Side-chain replacements in a minibinder against Gll1199

The target is the bacterial protein Gll1199.

Target sequence: MSLEEAASFTIQPLQQFHERSLFASGNESLDRYLKQQATQDLRRYAAATFVLTQKRSTTVIGYYTLAMTGVVLTSFPPEIQKRLPRYPVVPAVLLGRLARDQRCSAMGLGKLLLLDALSRSFRSEIPAAAVVIDAFDEQATGFYCKYGFVPFLDSTQRLFLPMTTITKLVRPDAP

Starting binder: MSKREKVLKEIVKEAKDVLEKFPGGEYAPIYAAMLAFLMEYLVKSEQISDEEEKKKLFEEYYEKMEKFLEEVKEFVKKNQ

This is the structural model for those sequences.
């Protein structure tokens, strides 16, 4: 992805002025969520939605959601468990939804959304042990694994990325 | 952390430092693109055991990331 391509986009919290009525990702559930549920979820403190637009456009061409969740400690691989506090359930960020409009052919919109979500999760004042996602098919699994997500012990469809891995990206001094 | 990882992390840090001086501008997608290069490298590098393949991978990402950093610097200058 070139600088000019990346610089042509904006990612920001969903606002009332964003036009989302024509959004079409190829997944009806994800389209309906953005159009009909995202604003209510924010108002009810269930999840936050962040949207991708072209610069100076209000038309949504991609989005993701972040929410707080808990993960059973023993679901993590043993090597990760050792580095986590010994609580039965540890805090995590759920990247619950990530979608892009099919009509937008720009390569790498998914990676922009994902990496923005990871950076934003790291910057949160509320700590979390990992970012968690549900990958419902092999294509989604492949996309997330390309960026270092790995399965929990009890599911190949539920993946995580440790916050310590994200820290290594954003702090050059991190061990 | 390897010397190669440190070199690539320094490129990301320099891009962040330059972007933070961008007044009133949204830099999140640009920073996300730079982080994507580093993450792709780290994941691929962990899967390679052959030293010559690791070196080629490093050289590929070093070239891409240095080029992108120079574009970031030009972008910030044009948009001051």
């Amino acid at each position: 992805m070139s600088l000019e391509e990346a610089a042509s986009f904006t990612i920001q919290p969903l606002q009332q002025f964003h036009e989302r009525s024509l959004f079409a990702s190829g997944n009806e559930s994800l389209d309906r969520y953005l159009k009909q549920q995202a604003t209510q979820d924010l108002r009810r403190y269930a999840a936050a939605t962040f949207v991708l637009t072209q610069k100076r456009s209000t038309t949504v061409i991609g989005y993701y959601t972040l929410a707080m969740t808990g993960v059973v400690l023993t679901s993590f691989p043993p090597e990760i468990q050792k580095r986590l506090p010994r609580y039965p359930v540890v805090p995590a960020v759920l990247l619950g939804r990530l979608a892009r409009d099919q009509r937008c052919s720009a390569m790498g919109l998914g990676k922009l959304l994902l990496l923005d979500a990871l950076s934003r999760s790291f910057r949160s004042e509320i700590p979390a042990a990992a970012v968690v996602i549900d990958a419902f098919d092999e294509q989604a699994t492949g996309f997330y694994c390309k960026y270092g997500f790995v399965p929990f012990l009890d599911s190949t469809q539920r993946l995580f990325l440790p916050m310590t891995t994200i820290t290594k990206l954003v702090r050059p001094d991190a061990p | 952390m390897s010397k190669r990882e440190k070199v690539l992390k320094e490129i990301v840090k320099e891009a962040k430092d330059v972007l933070e001086k961008f007044p009133g501008g949204e830099y999140a997608p640009i920073y996300a693109a730079m982080l994507a290069f580093l993450m792709e490298y780290l994941v691929k590098s962990e899967q390679i055991s052959d030293e010559e393949e690791k070196k080629k991978l490093f050289e590929e990402y070093y070239e891409k990331m240095e080029k992108f950093l120079e574009e970031v610097k030009e972008f910030v200058k044009k948009n001051q």

All structures and binding effects described here are computed predictions, not experimental measurements.

1. The starting binder, our parent sequence, receives glycine in place of Ala32, phenylalanine in place of Leu38 and tryptophan in place of Phe75. Ala32 rests on target Leu112 and Leu115, Leu38 on Leu169, and Phe75 on Leu3 and Ala7. Modelled with the target, the variant is seemingly a much weaker binder, with no reliable pose. Glycine may loosen the second helix, or the larger rings may crowd their sites.

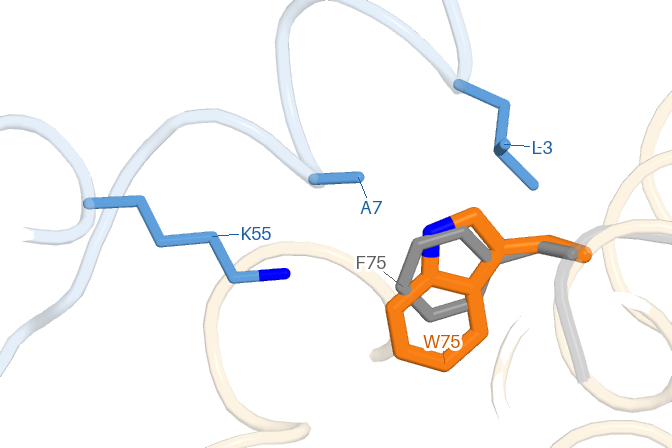
Tryptophan in place of Phe75 near target Leu3 and Ala7, with the old side chain gray, the new one orange and target residues blue. Only one of the repeated predictions is pictured each time, with dashes for its possible hydrogen bonds; the description keeps to bonds found in a majority of the models.

2. Next come histidine in place of Glu26, leucine in place of Ala28 and lysine in place of Leu42, all on the binder's second helix. Glu26 grazes target Thr10 and Ile11, Ala28 grazes Asp116, and Leu42 brushes Leu169. Predicted affinity is severely compromised, and the parent stays. No dependable complex emerges, and such light original contacts do little to explain why.

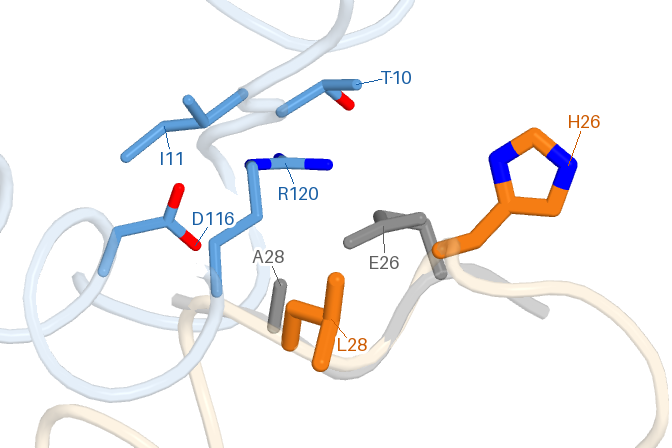
Histidine in place of Glu26 and leucine in place of Ala28, with target Thr10, Ile11 and Asp116.

3. This variant has methionine in place of Lys16, arginine in place of Leu35 and lysine in place of Glu71. Lys16 just reaches target Val170, Leu35 nestles against Leu115, Leu169 and Val170, and Glu71 lies on Leu3. With these replacements, predicted binding weakens sharply and the pose becomes uncertain. Burying arginine's charge in a hydrophobic patch is a plausible cause, though it is not tested alone.

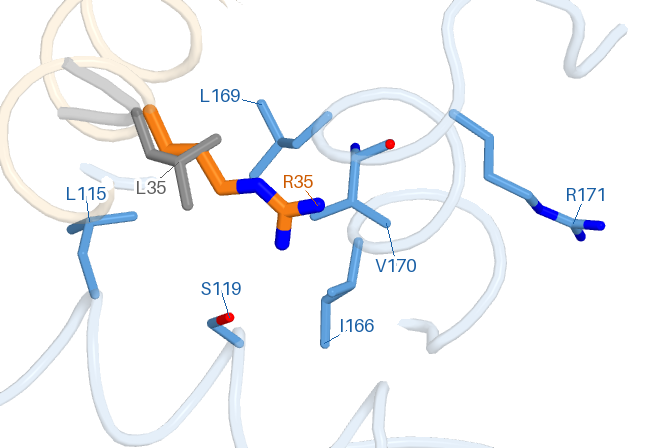
Arginine in place of Leu35, superposed on the parent's pose, near target Leu115, Leu169 and Val170.

4. Here the only replacement is isoleucine in place of Ala36, a second-helix residue whose methyl group meets target Leu115. The modelled variant appears to bind far more weakly and is set aside. It has no trustworthy pose to inspect. Perhaps this parent's interface cannot readily adjust to a larger, branched side chain, but the contacts leave the cause open.

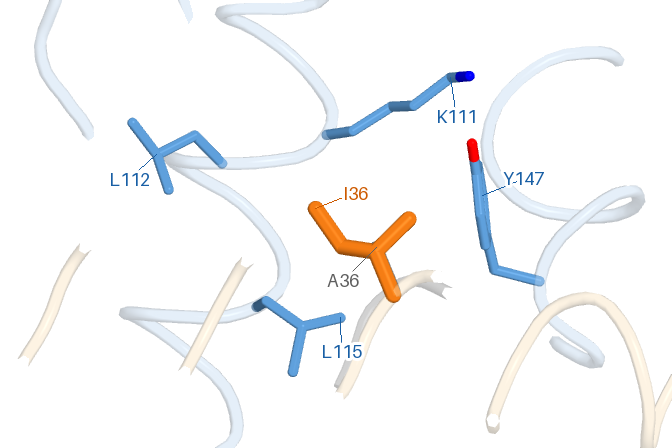
Isoleucine in place of Ala36, with target Lys111, Leu112, Leu115 and Tyr147.

5. The parent now takes glutamine in place of Glu26, proline in place of Ala33 and alanine in place of Val72. All are marginal contacts: Glu26 with target Thr10 and Ile11, Ala33 with Ala6 and Leu112, and Val72 with Leu3. Computed affinity is badly compromised, with no settled binding mode. Proline is a natural suspect, since it lacks the amide hydrogen needed within a helix and could distort the main binding surface.

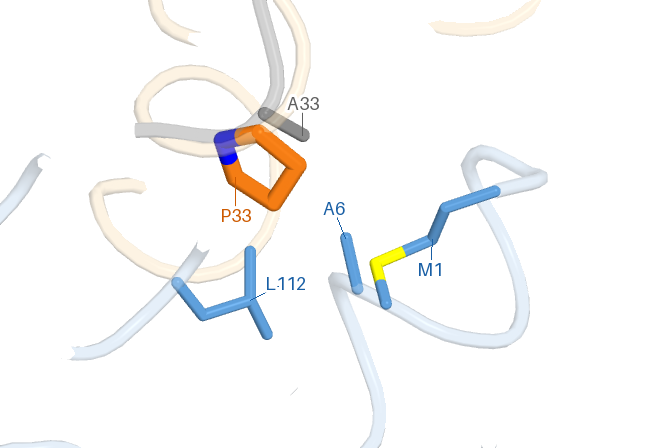
Proline in place of Ala33, overlaid on the parent's pose, beside target Ala6 and Leu112.

6. This variant combines leucine in place of Lys16, valine in place of Ala36 and valine in place of Glu71. The original residues touch target Val170 (faintly), Leu115 and Leu3, respectively. Predicted binding falls steeply, and the binder cannot be placed with confidence. Valine branches close to the backbone and favors helices less than alanine or glutamate does, which may contribute.

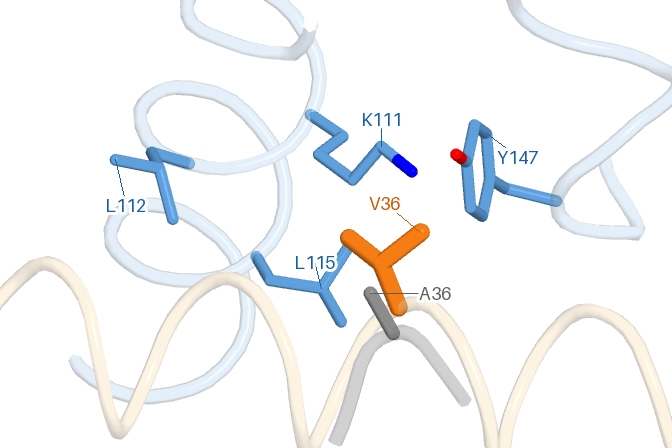
Valine in place of Ala36, superposed on the parent's pose, near target Lys111, Leu112 and Leu115.

7. Next are threonine in place of Phe37, serine in place of Glu40 and leucine in place of Phe75. Phe37 skims target Met1, and Phe75 covers Leu3 and Ala7. Glu40 forms a salt bridge with target Lys111, lies against Lys146 and Tyr147, and hydrogen-bonds to that tyrosine. In the model, this is seemingly a far poorer binder, lacking a credible pose. Serine cannot supply the salt bridge, and losing the aromatic rings may also cost packing.

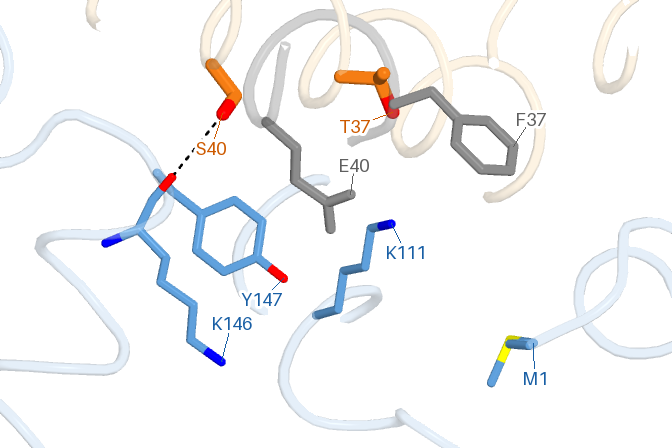
Serine in place of Glu40 and threonine in place of Phe37, with target Met1, Lys111, Lys146 and Tyr147.

8. The replacements are glycine in place of Glu10, glycine in place of Glu26 and valine in place of Met39. Glu10 brushes target Pro172, Glu26 brushes Thr10 and Ile11, and Met39 lies against Tyr147 and Leu169. Expected affinity drops a long way, and no convincing complex forms. Valine probably lacks methionine's reach, while the glycines could destabilize their helices.

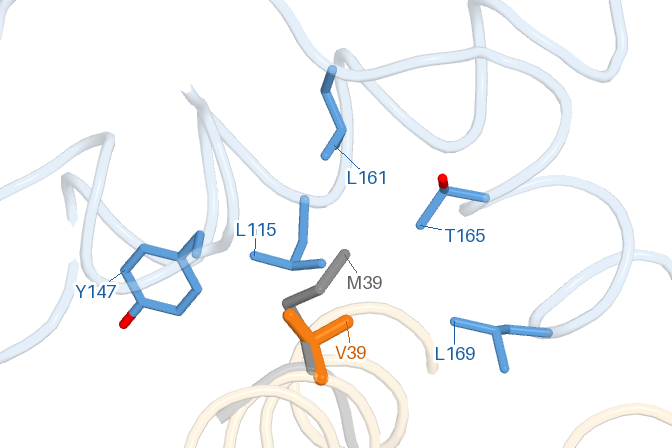
Valine in place of Met39, with target Leu115, Tyr147 and Leu169.

9. Now we have glutamate in place of Lys16, methionine in place of Ile30 and aspartate in place of Glu40. Lys16 borders target Val170, Ile30 fits against Leu3, Ala6 and Ala7, and Glu40 pairs with Lys111. With these changes, modelled binding weakens greatly, leaving the pose unresolved. Aspartate keeps the charge but may be too short for the salt bridge, and methionine may fit Ile30's site less snugly.

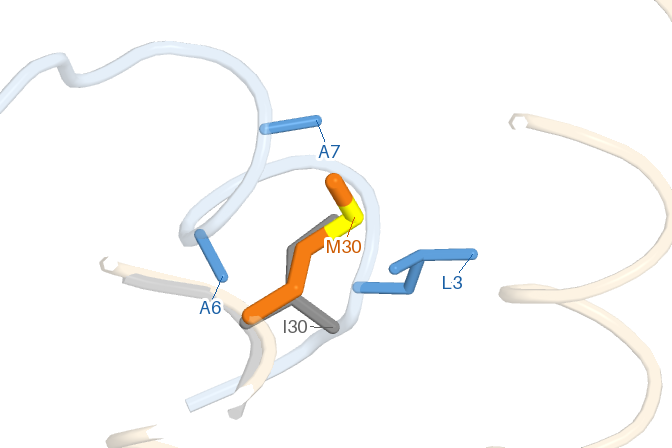
Methionine in place of Ile30, facing target Leu3, Ala6 and Ala7.

10. This variant carries isoleucine in place of Ala28, glutamine in place of Leu35 and glutamine in place of Glu71. Ala28 lightly touches target Asp116, Leu35 sits among Leu115, Leu169 and Val170, and Glu71 meets Leu3. It is predicted to be a much weaker binder, without a definite orientation. Like the earlier arginine, glutamine brings a polar group into Leu35's nonpolar surroundings, a possible common cause.

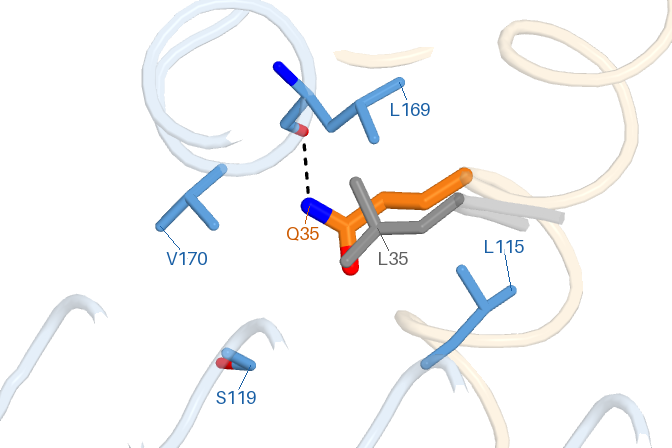
Glutamine in place of Leu35, with target Leu115, Leu169 and Val170.

11. Here we put methionine in place of Lys16, leucine in place of Ile30 and lysine in place of Glu40. Lys16 grazes target Val170, Ile30 contacts Leu3, Ala6 and Ala7, and Glu40 engages Lys111, Lys146 and Tyr147. Predicted affinity is heavily compromised, and no pose is well supported. The charge reversal sets a lysine beside the target's lysines, so repulsion is likely, and leucine's own effect cannot be separated out.

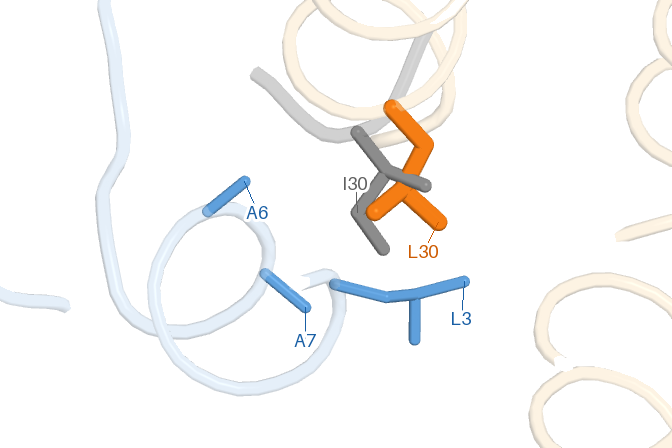
Leucine in place of Ile30, beside target Leu3, Ala6 and Ala7.

12. The next variant has arginine in place of Lys16, methionine in place of Phe68 and tyrosine in place of Phe75. Lys16 lies at the edge of target Val170, both third-helix phenylalanines press on Leu3, and Phe75 also reaches Ala7. Computed binding weakens markedly, with no reliable placement. These substitutions look conservative, but the surface around target Leu3 may prefer plain aromatic rings to a flexible chain or an added hydroxyl.

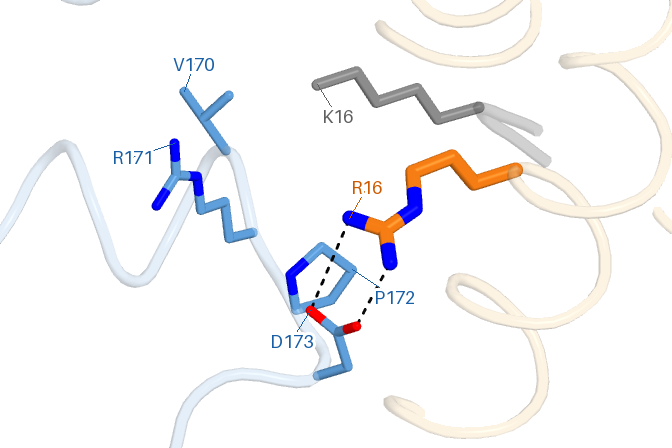
Arginine in place of Lys16, near target Val170, Arg171, Pro172 and Asp173.

13. Next come methionine in place of Tyr31, leucine in place of Glu40 and proline in place of Glu71. Tyr31 skims target Ser119 and Val170, Glu40 bonds with Lys111 and Tyr147, and Glu71 rests on Leu3. The modelled variant seems a far weaker binder, and its pose is doubtful. Leucine gives up the polar bonds, and proline may kink the third helix; either could be enough.

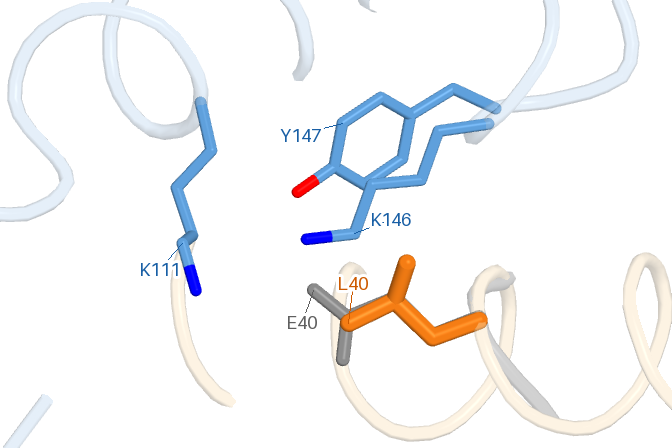
Leucine in place of Glu40, overlaid on the parent's pose, with target Lys111, Lys146 and Tyr147.

14. This variant introduces lysine in place of Pro29, methionine in place of Phe68 and arginine in place of Glu71. Pro29 sits on the target strand at Phe9, Thr10 and Ile11, while the other two contact Leu3. Predicted affinity is compromised, plainly though less drastically than before, and the starting binder remains the parent. The pose is again uncertain. A long, charged lysine may be a poor substitute for proline's compact ring against the strand.

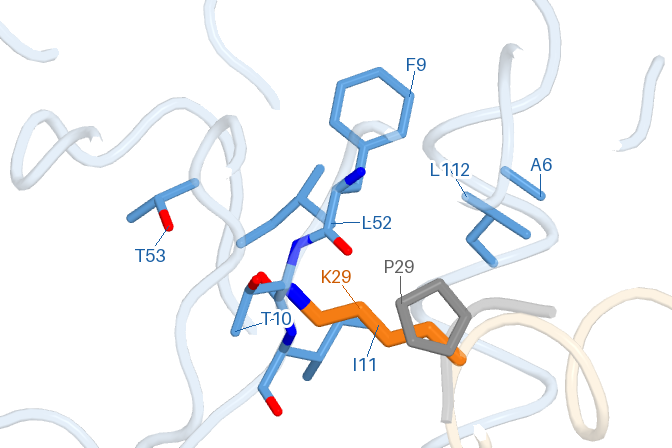
Lysine in place of Pro29, superposed on the parent's pose, near target Phe9, Thr10 and Ile11.

15. The sole replacement is lysine in place of Phe68, whose ring lies against target Leu3. With lysine here, predicted binding weakens sharply, and no dependable complex is found. This time the effect belongs to one position. The ring probably shields Leu3 from water and may also support the binder's fold, tasks that suit a charged chain poorly.

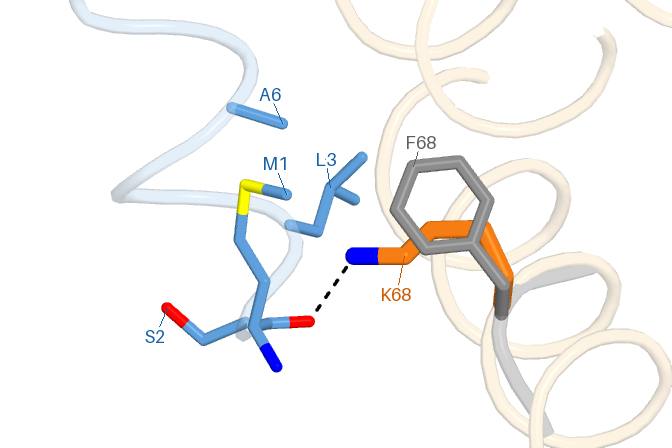
Lysine in place of Phe68, with target Ser2, Leu3 and Ala6.

16. Now comes glutamine in place of Lys9, a first-helix residue that lies against target Lys168. Modelled in complex, the variant is seemingly a much stronger binder, and it becomes the parent sequence. Gln9 hydrogen-bonds to the backbone of target Lys168 and rests against Pro172, while binder Leu35 loses contact with target Val170. The neutral amide probably helps both by relieving repulsion between lysines and by anchoring to the backbone at the end of the target helix.

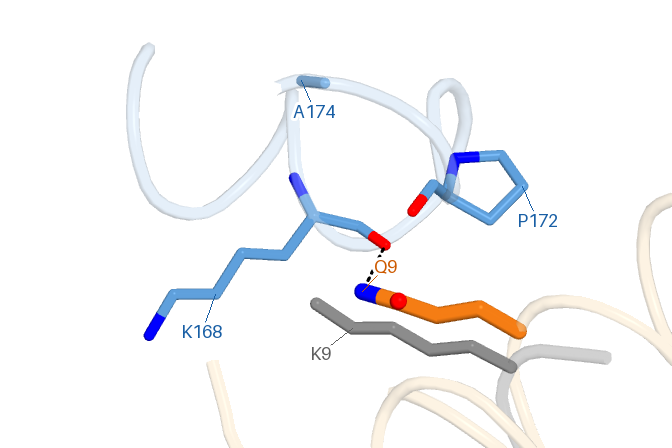
Glutamine in place of Lys9, with target Lys168 and Pro172.

17. The Gln9 parent receives alanine in place of Gly25, alanine in place of Tyr27 and methionine in place of Leu38. Neither Gly25 nor Tyr27 makes a lasting target contact, and Leu38 meets target Leu169. Predicted affinity is greatly improved, and all three replacements are carried forward. Ala25 makes a main-chain hydrogen bond with target Ile11 and touches Gln12, Ala27 stays clear of the target, and Met38 keeps the Leu169 contact. Elsewhere, binder Gln9 and Ala36 gain packing against target Lys168 and Lys111, respectively, while binder Lys13 leaves Pro172. Alanine may steady the start of the second helix against the target strand, but no replacement can take individual credit.

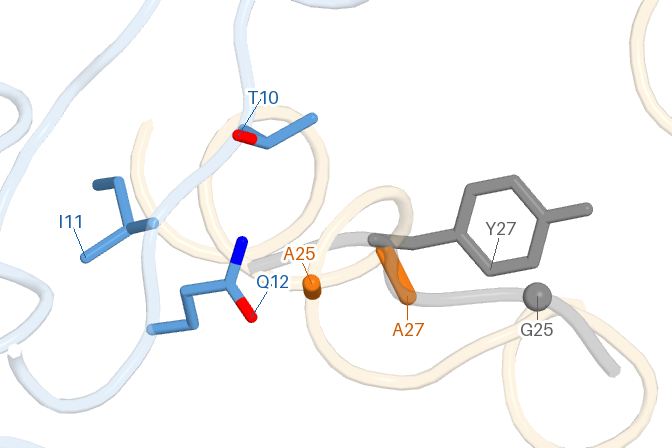
Alanine in place of Gly25 and of Tyr27 near target Thr10, Ile11 and Gln12, with the previous binder overlaid on the variant's pose.

18. Isoleucine in place of Ala36 is tried on this new parent, where the alanine touches target Lys111 and Leu115. With isoleucine, predicted binding holds about steady, so the parent keeps alanine. Ile36 retains those contacts and adds target Leu112, which binder Pro29 now also reaches. However, Gln9 loses its packing on target Lys168, and Phe68 loses target Ser2, so gains and losses may cancel. A replacement that was very costly in variant 4 is tolerated here, perhaps because the interface is better anchored.

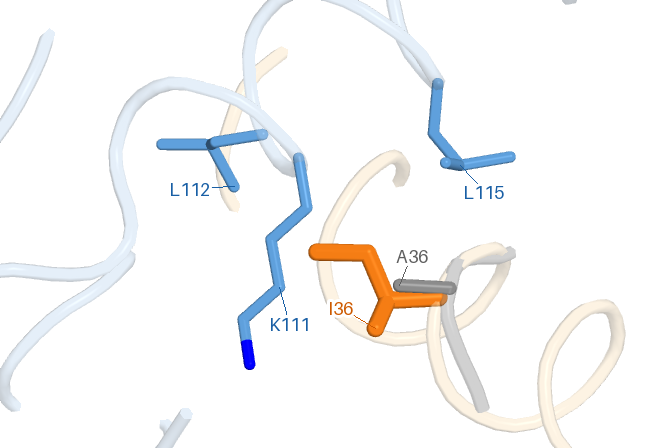
Isoleucine in place of Ala36, with target Lys111, Leu112 and Leu115.

The best design is variant 17, carrying Gln9, Ala25, Ala27 and Met38. It has a confidently modelled interface and is predicted to bind far better than the starting binder.

Final sequence: MSKREKVLQEIVKEAKDVLEKFPGAEAAPIYAAMLAFMMEYLVKSEQISDEEEKKKLFEEYYEKMEKFLEEVKEFVKKNQ

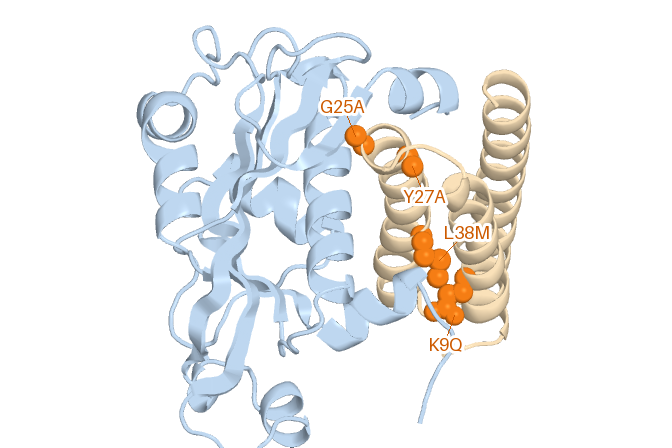
The final complex, with the target pale blue, the binder pale orange and the side chains that differ from the start as orange spheres.

Against this target, the predictions favor a largely nonpolar face on the binder's second helix. Compact Pro29 meets the target strand at Phe9 to Ile11, and small Ala32 and Ala36 lie against target Leu115, although enlarging position 36 is tolerated, without benefit, in the improved parent. Longer hydrophobic side chains do the rest: Leu35 on target Leu115, Met38 and Met39 on Leu169, and Met39 and Val43 on Tyr147. Binder Ile30, Phe68, Val72 and Phe75 enclose target Leu3, with help from Glu71.

Around that core, the models favor specific polar partners. Neutral Gln9 bonds to the backbone of target Lys168 and, in the final model, Arg171. The main chain of Ala25 bonds to target Ile11, and Glu40 supplies a negative charge to target Lys111.

The clearest things to avoid, each tested alone, are lysine at binder position 9 and lysine at position 68. The predictions also lean against polar residues at 35, losing glutamate at 40, and putting proline or glycine within the helices, though that evidence comes only from combined replacements.